Substitutions in a minibinder against a Mitsuokella sugar O-acetyltransferase

The target is a sugar O-acetyltransferase from Mitsuokella.

Target sequence: MYDDMMNGEIYWPGDEELMKQQLDCIEKLYDYNATRPHEWEKRQKLLKEMLAEAGEDCYIEPPLHANWGGHHLHLGKQVYANYNLTAVDDGEIFIGDYTMIGPNVTLATPNHPLAPELREKGYQYNLPIRIGKNVWLGAGVIVVPASRSVTIRSSARAAS

Starting minibinder: GEPINLGDGSRTVDFETEGYRVRAEYDVSVDDDDNLVIFIVAELIDDDGDEKEVVAVVQVPPGELKDEDDVQDAIRAKVADVIRQFR

Modelled complex:
Amino acid sequence: MYDDMMNGEIYWPGDEELMKQQLDCIEKLYDYNATRPHEWEKRQKLLKEMLAEAGEDCYIEPPLHANWGGHHLHLGKQVYANYNLTAVDDGEIFIGDYTMIGPNVTLATPNHPLAPELREKGYQYNLPIRIGKNVWLGAGVIVVPASRSVTIRSSARAAS
Amino acid sequence: GEPINLGDGSRTVDFETEGYRVRAEYDVSVDDDDNLVIFIVAELIDDDGDEKEVVAVVQVPPGELKDEDDVQDAIRAKVADVIRQFR
Repeated sequence: MYDDMMNGEIYWPGDEELMKQQLDCIEKLYDYNATRPHEWEKRQKLLKEMLAEAGEDCYIEPPLHANWGGHHLHLGKQVYANYNLTAVDDGEIFIGDYTMIGPNVTLATPNHPLAPELREKGYQYNLPIRIGKNVWLGAGVIVVPASRSVTIRSSARAAS
Repeated sequence: GEPINLGDGSRTVDFETEGYRVRAEYDVSVDDDDNLVIFIVAELIDDDGDEKEVVAVVQVPPGELKDEDDVQDAIRAKVADVIRQFR
């Protein structure tokens, strides 16, 4: 199940072992969102423990909302996200260096199958989201993978 | 002016704002509540040739924008607002 989830294959997110792994990933997120404003060092430590990758000097303003606690969220260096970032990180999310994210942005990797029988049972698949370097995501933007109507493109500088 | 195009092709508008030359690629759709939704991906280039990218959304009630000129005015205003927010 985990390999299918990461490879963009159809999988059942209600699998008992998968749900256990997911809950373990979000335990740190709960602690992160409960931090006091002056606990800067604790926030930095938790980000490095929660996220798949976090470069130097990244900041995420609490609360962070993430299905897998940031376990599939990859940040370059000096990435900033304002309040209420929702990172539905069932699939992988990559955010390049120096990118700044406004409040209430949603990055959603999950998709539902076209077959009604699979949808009724709750099957899904994930496609990665890739945001380039030096991008300003305005408040309220919703980013979905390329198979949907909206795709975020890498900046020309990030492609180098 | 020109009617608002809800087709499947993206369009562009070029302009200058807040010290940047901007090429904004956008598309227009209607959500479940009949609001007009404009999705914007704008490349910003300053005088030194340094590039940034702005991603933004404009959502407006039905009938508030009458034609494509109104859409492009909303794009210009939104991109300027985002630049001021992050500058």

All structures and binding outcomes here are computational predictions, and none has been measured.

The first mutant is F39V+V55L+F86Q. In the binder, F39 on strand 3 rests against target I152, V55 on strand 4 makes backbone hydrogen bonds with target W136 and G138, and F86 on the helix lies against target M100, I101, W136 and L137. The mutant underperforms the starting design in silico and cannot be docked reliably. Losing two aromatic rings could cost hydrophobic contact, though no single substitution can be blamed.

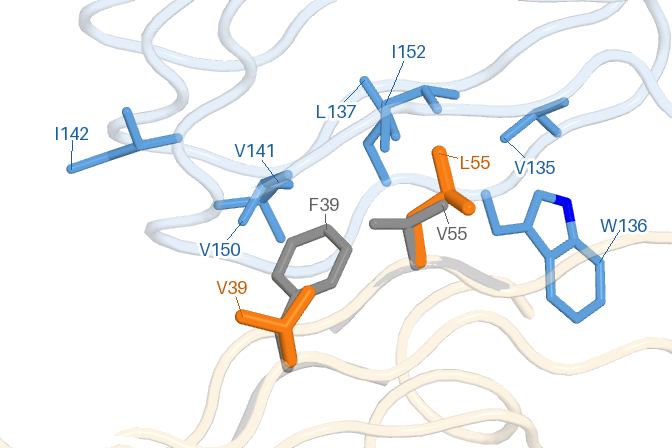
V55L and F39V overlaid on the earlier pose near target L137, V141 and I152, with old side chains gray, new ones orange and target residues blue. Here and below, any dashes link polar atoms that lie close in one sampled model; the text goes by what most predictions agree on, which may be fewer bonds.

E51D+F86S shortens E51, a strand 4 residue with a backbone hydrogen bond to target N134, and replaces the F86 ring. It too underperforms, with no dependable binding pose. Serine is probably too small and polar to cover the patch around target M100 and W136.

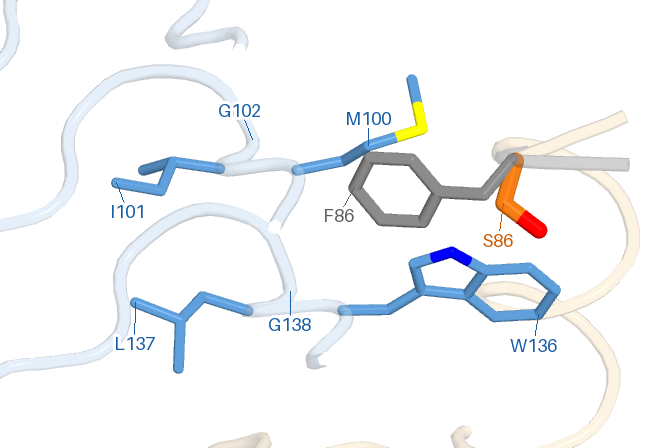
F86S overlaid on the earlier pose beside target M100, I101, W136 and L137.

E53P+F86Y pairs another F86 substitution with one on strand 4, where E53 hydrogen bonds backbone to backbone with target N134 and W136 and touches V135. The computed result falls below the starting design, and the placement is uncertain. Proline lacks the amide hydrogen that strand pairing needs, so this says little about tyrosine by itself.

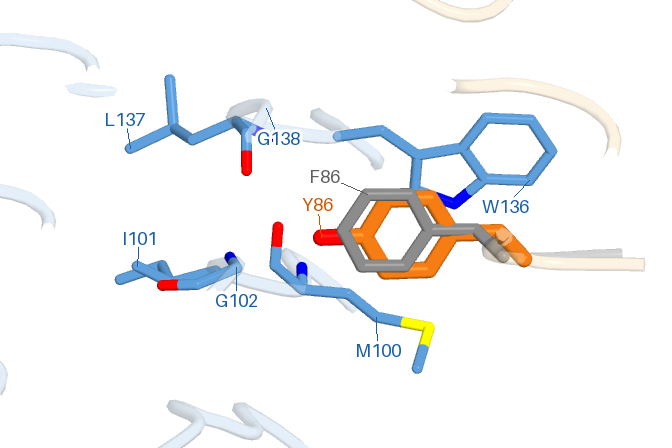
F86Y overlaid on the earlier pose near target M100, W136 and L137.

E53H+V54L+F86T changes the same two positions plus V54, which leans on target W136. This combination underperforms as well, and no trustworthy complex emerges. Threonine offers far less nonpolar surface than phenylalanine, but either strand substitution could contribute.

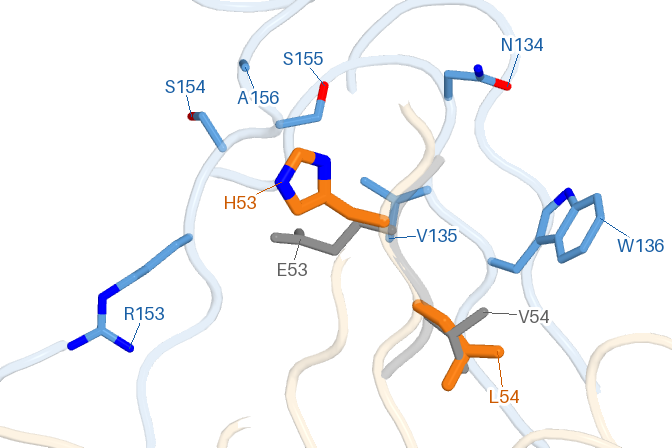
E53H and V54L overlaid on the earlier pose near target N134, V135 and W136.

In A56V+F86D, the partner substitution is at A56, a strand 4 residue that only grazes target V141. The starting design again outperforms the mutant, whose pose is unresolved. Placing a carboxylate against the largely hydrophobic F86 site is likely to be costly.

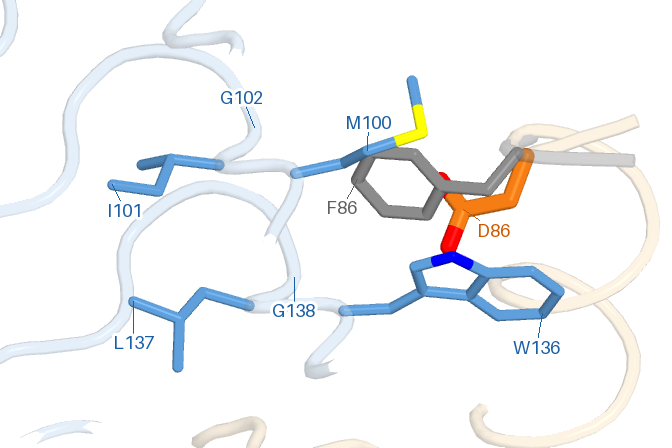
F86D overlaid on the earlier pose near target M100, I101 and L137.

E53Q+F86L removes the charge beside target V135 and puts an aliphatic side chain at the F86 site. It underperforms in silico, again without a reliable pose. Hydrophobicity alone may be insufficient at 86, although the glutamine clouds that reading.

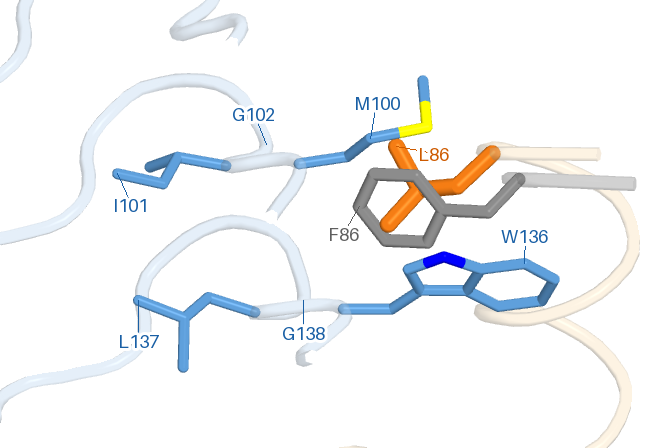
F86L with target M100, I101, W136 and L137.

E53L alone changes the residue that pairs with target N134 and W136 and touches V135. It outperforms the starting design by a wide margin and becomes the working design. L53 keeps the backbone bonds and the V135 contact while also reaching target R153 and S154. Binder E43 gains a hydrogen bond to target S155, and binder E51 and K52 lose theirs to N134. Leucine probably suits the nonpolar surface of V135 better than a carboxylate does. The earlier histidine and glutamine are also more polar, but both came with F86 substitutions.

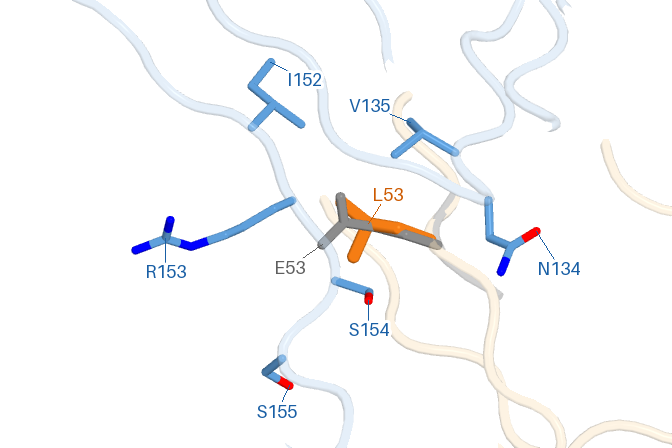
E53L among target V135, I152, R153 and S154.

E43D+D81E swaps acids at E43, the strand 3 partner of target S155, and at helix residue D81, which has no steady target contact. The mutant outperforms the working design, and both substitutions carry forward. D43 forms a salt bridge with target R157, while E81 stays out of contact. Binder K52 picks up contact with target N134, and L53 lets go of target R153 and S154. The new charge pair is the likeliest explanation, though it is not tested alone.

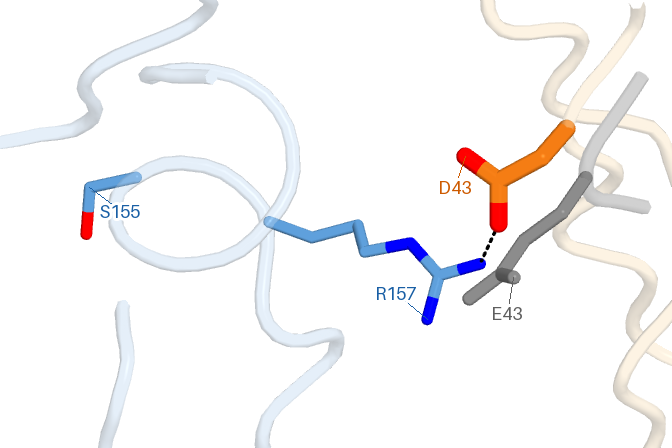
E43D with target S155 and R157.

I45V trims a strand 3 residue that has no lasting contact with the target. It performs about level with the working design and is not kept. V45 stays clear too. Binder D43 and L53 gain contacts with target R153, and V55 with target I152, so extra modelled contacts need not bring an improvement.

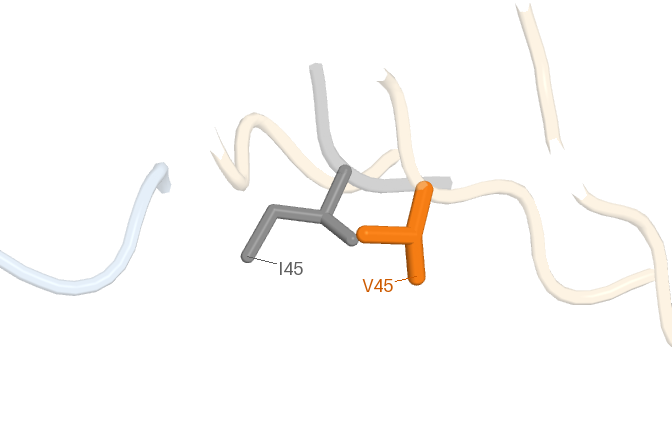
I45V, with no target residue close enough to draw.

E51D+V55T+V57T works along strand 4. E51 now only brushes target N134, V55 pairs with the target backbone while packing against L137 and V141, and V57 also touches V141. The mutant underperforms badly and has no credible pose. Threonine keeps valine's shape but replaces a methyl with a hydroxyl, probably a poor trade on this hydrophobic surface.

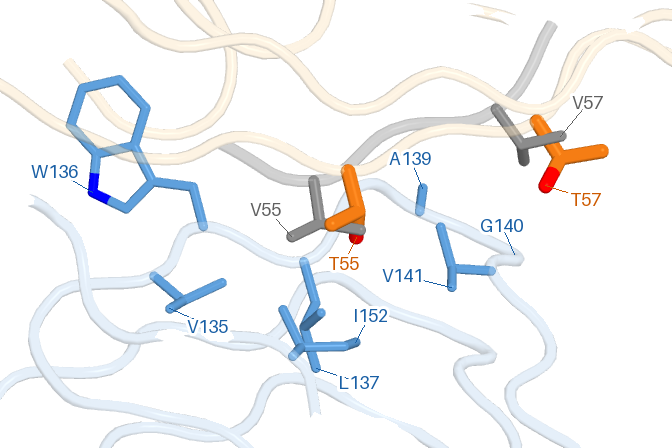
V55T and V57T near target L137, V141 and I152.

R87Q neutralizes the side chain of the binder's C-terminal residue, which makes no steady target contact. In silico, it underperforms. Q87 makes none either, and binder L53 adds a contact with target R153, so the contacts do not explain the drop.

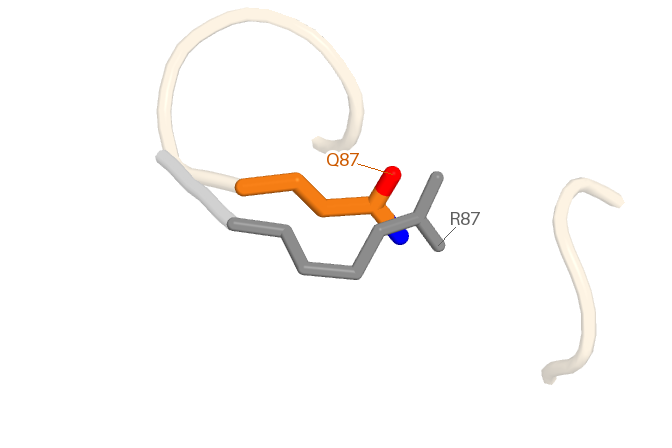
R87Q, with no target residue within drawing range.

L6V+V41F+K52G alters loop residue L6, which skims target S149 and R153, strand 3 residue V41, which has no steady contact, and K52, which lies against target N134 and W136. The working design outperforms it by a long way. The binder shifts, with F41 meeting target S154, S155 and R157, V6 out of contact and G52 hardly reaching N134. Binder E51 regains its backbone bond to N134. Glycine gives up the W136 packing and may loosen the strand, while the new ring may push the binder aside.

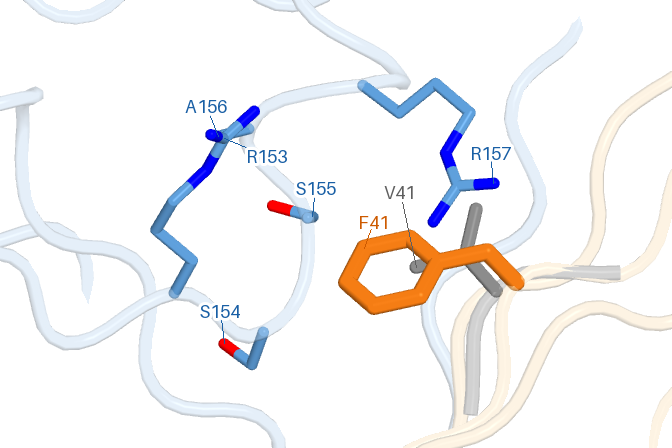
V41F near target S154, S155 and R157.

I4L+E25N+F86P changes I4, a loop residue against target V150, and E25, which forms a salt bridge from strand 2 to target R153. It also replaces F86, whose contacts now include target G102. The mutant underperforms heavily and cannot be placed with confidence. It removes both a charge pair and the aromatic ring, and proline may also distort the end of the helix.

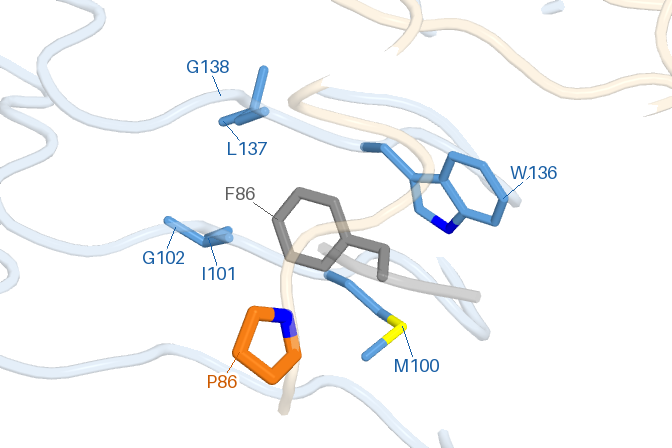
F86P overlaid on the earlier pose near target M100, G102 and W136.

I4L+F39V+F86S revisits I4 and F86, along with F39, which by now only grazes target V141. Here the computed result is far below the working design. In a shifted pose, L4 loses target V150, V39 just brushes it, and binder K52 leaves target N134. S86 retains target M100 and W136 but loses I101, G102 and L137, supporting the idea that a small side chain cannot span this site.

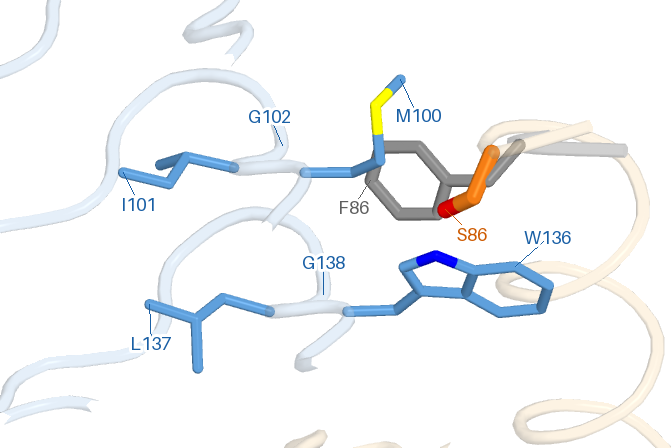
F86S with target M100, I101, G102, W136 and L137.

K52H replaces the lysine lying across target N134 and W136. It underperforms in silico. The pose moves, and H52 touches W136 but no longer N134. A short, rigid and mostly neutral side chain seems less suited to covering both.

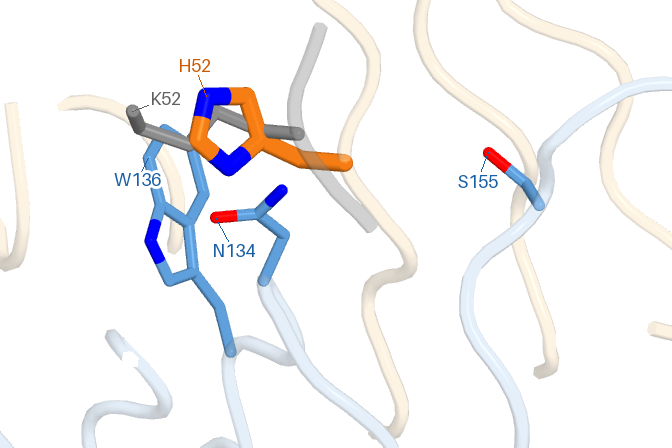
K52H beside target N134 and W136.

Y20H+V57T changes Y20 on strand 2, in marginal contact with target W136, and V57, which sits against target V141. This pair underperforms the working design. H20 has no steady contact, and T57 trades its V141 packing for a hydrogen bond to the backbone of target I142. The extra contacts seen with I45V reappear. As with the earlier V57T mutant, a hydroxyl may be a poor replacement for nonpolar packing, though Y20H could share the cost.

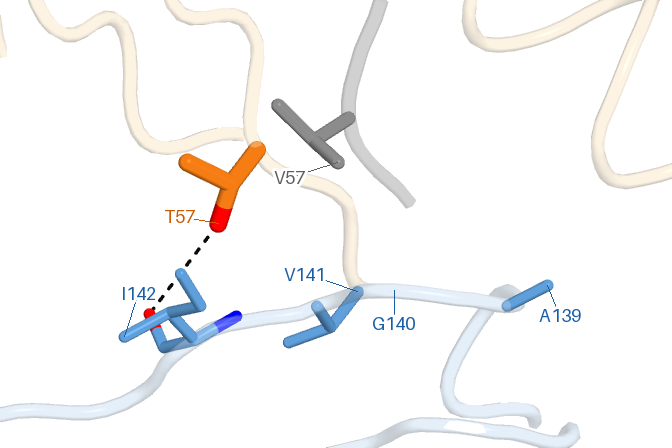
V57T near target G140, V141 and I142.

Y20E+E25K+D43F changes Y20, at the fringe of target W136, and the acids paired with target R153 and R157. It underperforms severely, leaving no reliable complex. Both salt bridges become impossible, and K25 would put a positive charge near R153, so electrostatics is a plausible cause.

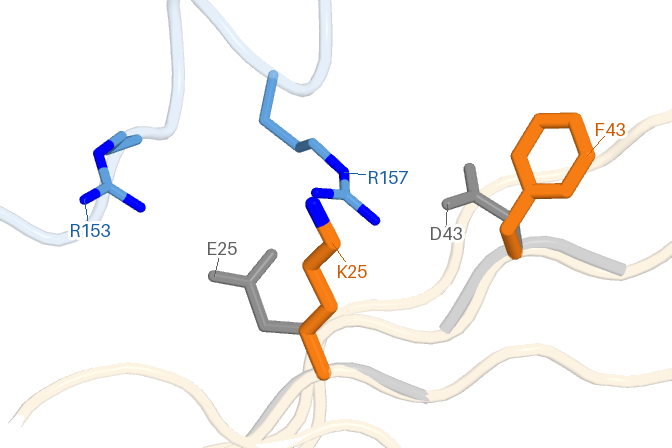
D43F and E25K overlaid on the earlier pose near target R153 and R157.

F39N+K52R+Q85M changes F39, with its faint contact to target V141, K52, against target N134 and W136, and helix residue Q85, which has no steady contact. The mutant outperforms the working design, and all three substitutions are kept. The pose shifts so that N39 touches target S154, M85 grazes target G102 and binder V55 regains target I152. R52 holds both N134 and W136, which fits the idea that this position prefers a long, positive side chain to glycine or histidine. Still, the gain cannot be assigned to any one substitution.

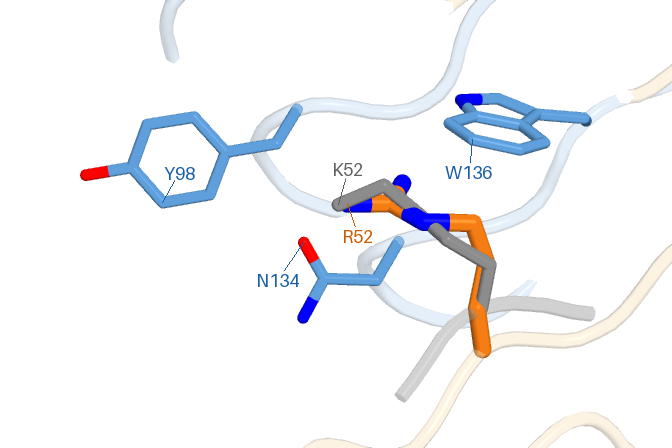
K52R with target Y98, N134 and W136.

The best design overall is therefore F39N+E43D+K52R+E53L+D81E+Q85M. It far outperforms the start in silico, and its interface is predicted with confidence.

Final sequence: GEPINLGDGSRTVDFETEGYRVRAEYDVSVDDDDNLVINIVADLIDDDGDERLVVAVVQVPPGELKDEDDVQDAIRAKVAEVIRMFR

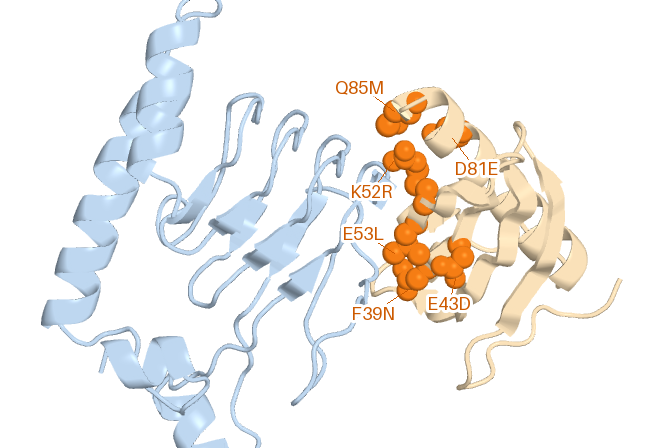
The whole final complex, with the target pale blue, the binder pale orange and side chains that differ from the start as orange spheres.

For this target, the predictions favor a binder strand that pairs through positions 53 and 55 with the backbone of target N134, W136 and G138. The side chains along it should be mostly hydrophobic: leucine at 53 against target V135, which is the clearest single gain, and valines at 54, 55 and 57 against target W136, L137 and V141. Position 52 does best with lysine or arginine lying across target N134 and W136.

On the helix, the predictions favor phenylalanine at 86 over target M100, I101, G102, W136 and L137, with binder V82 and I83 packing nearby. Every mutant replacing F86 underperforms, although each also carries other substitutions. Acids at 25 and 43, near target R153 and R157, look helpful, but their salt bridges are not among the final model's main contacts. Avoid proline or glycine in the pairing strand, polar groups in place of its valines, small or polar residues at 86, and positive charge facing the target's arginines.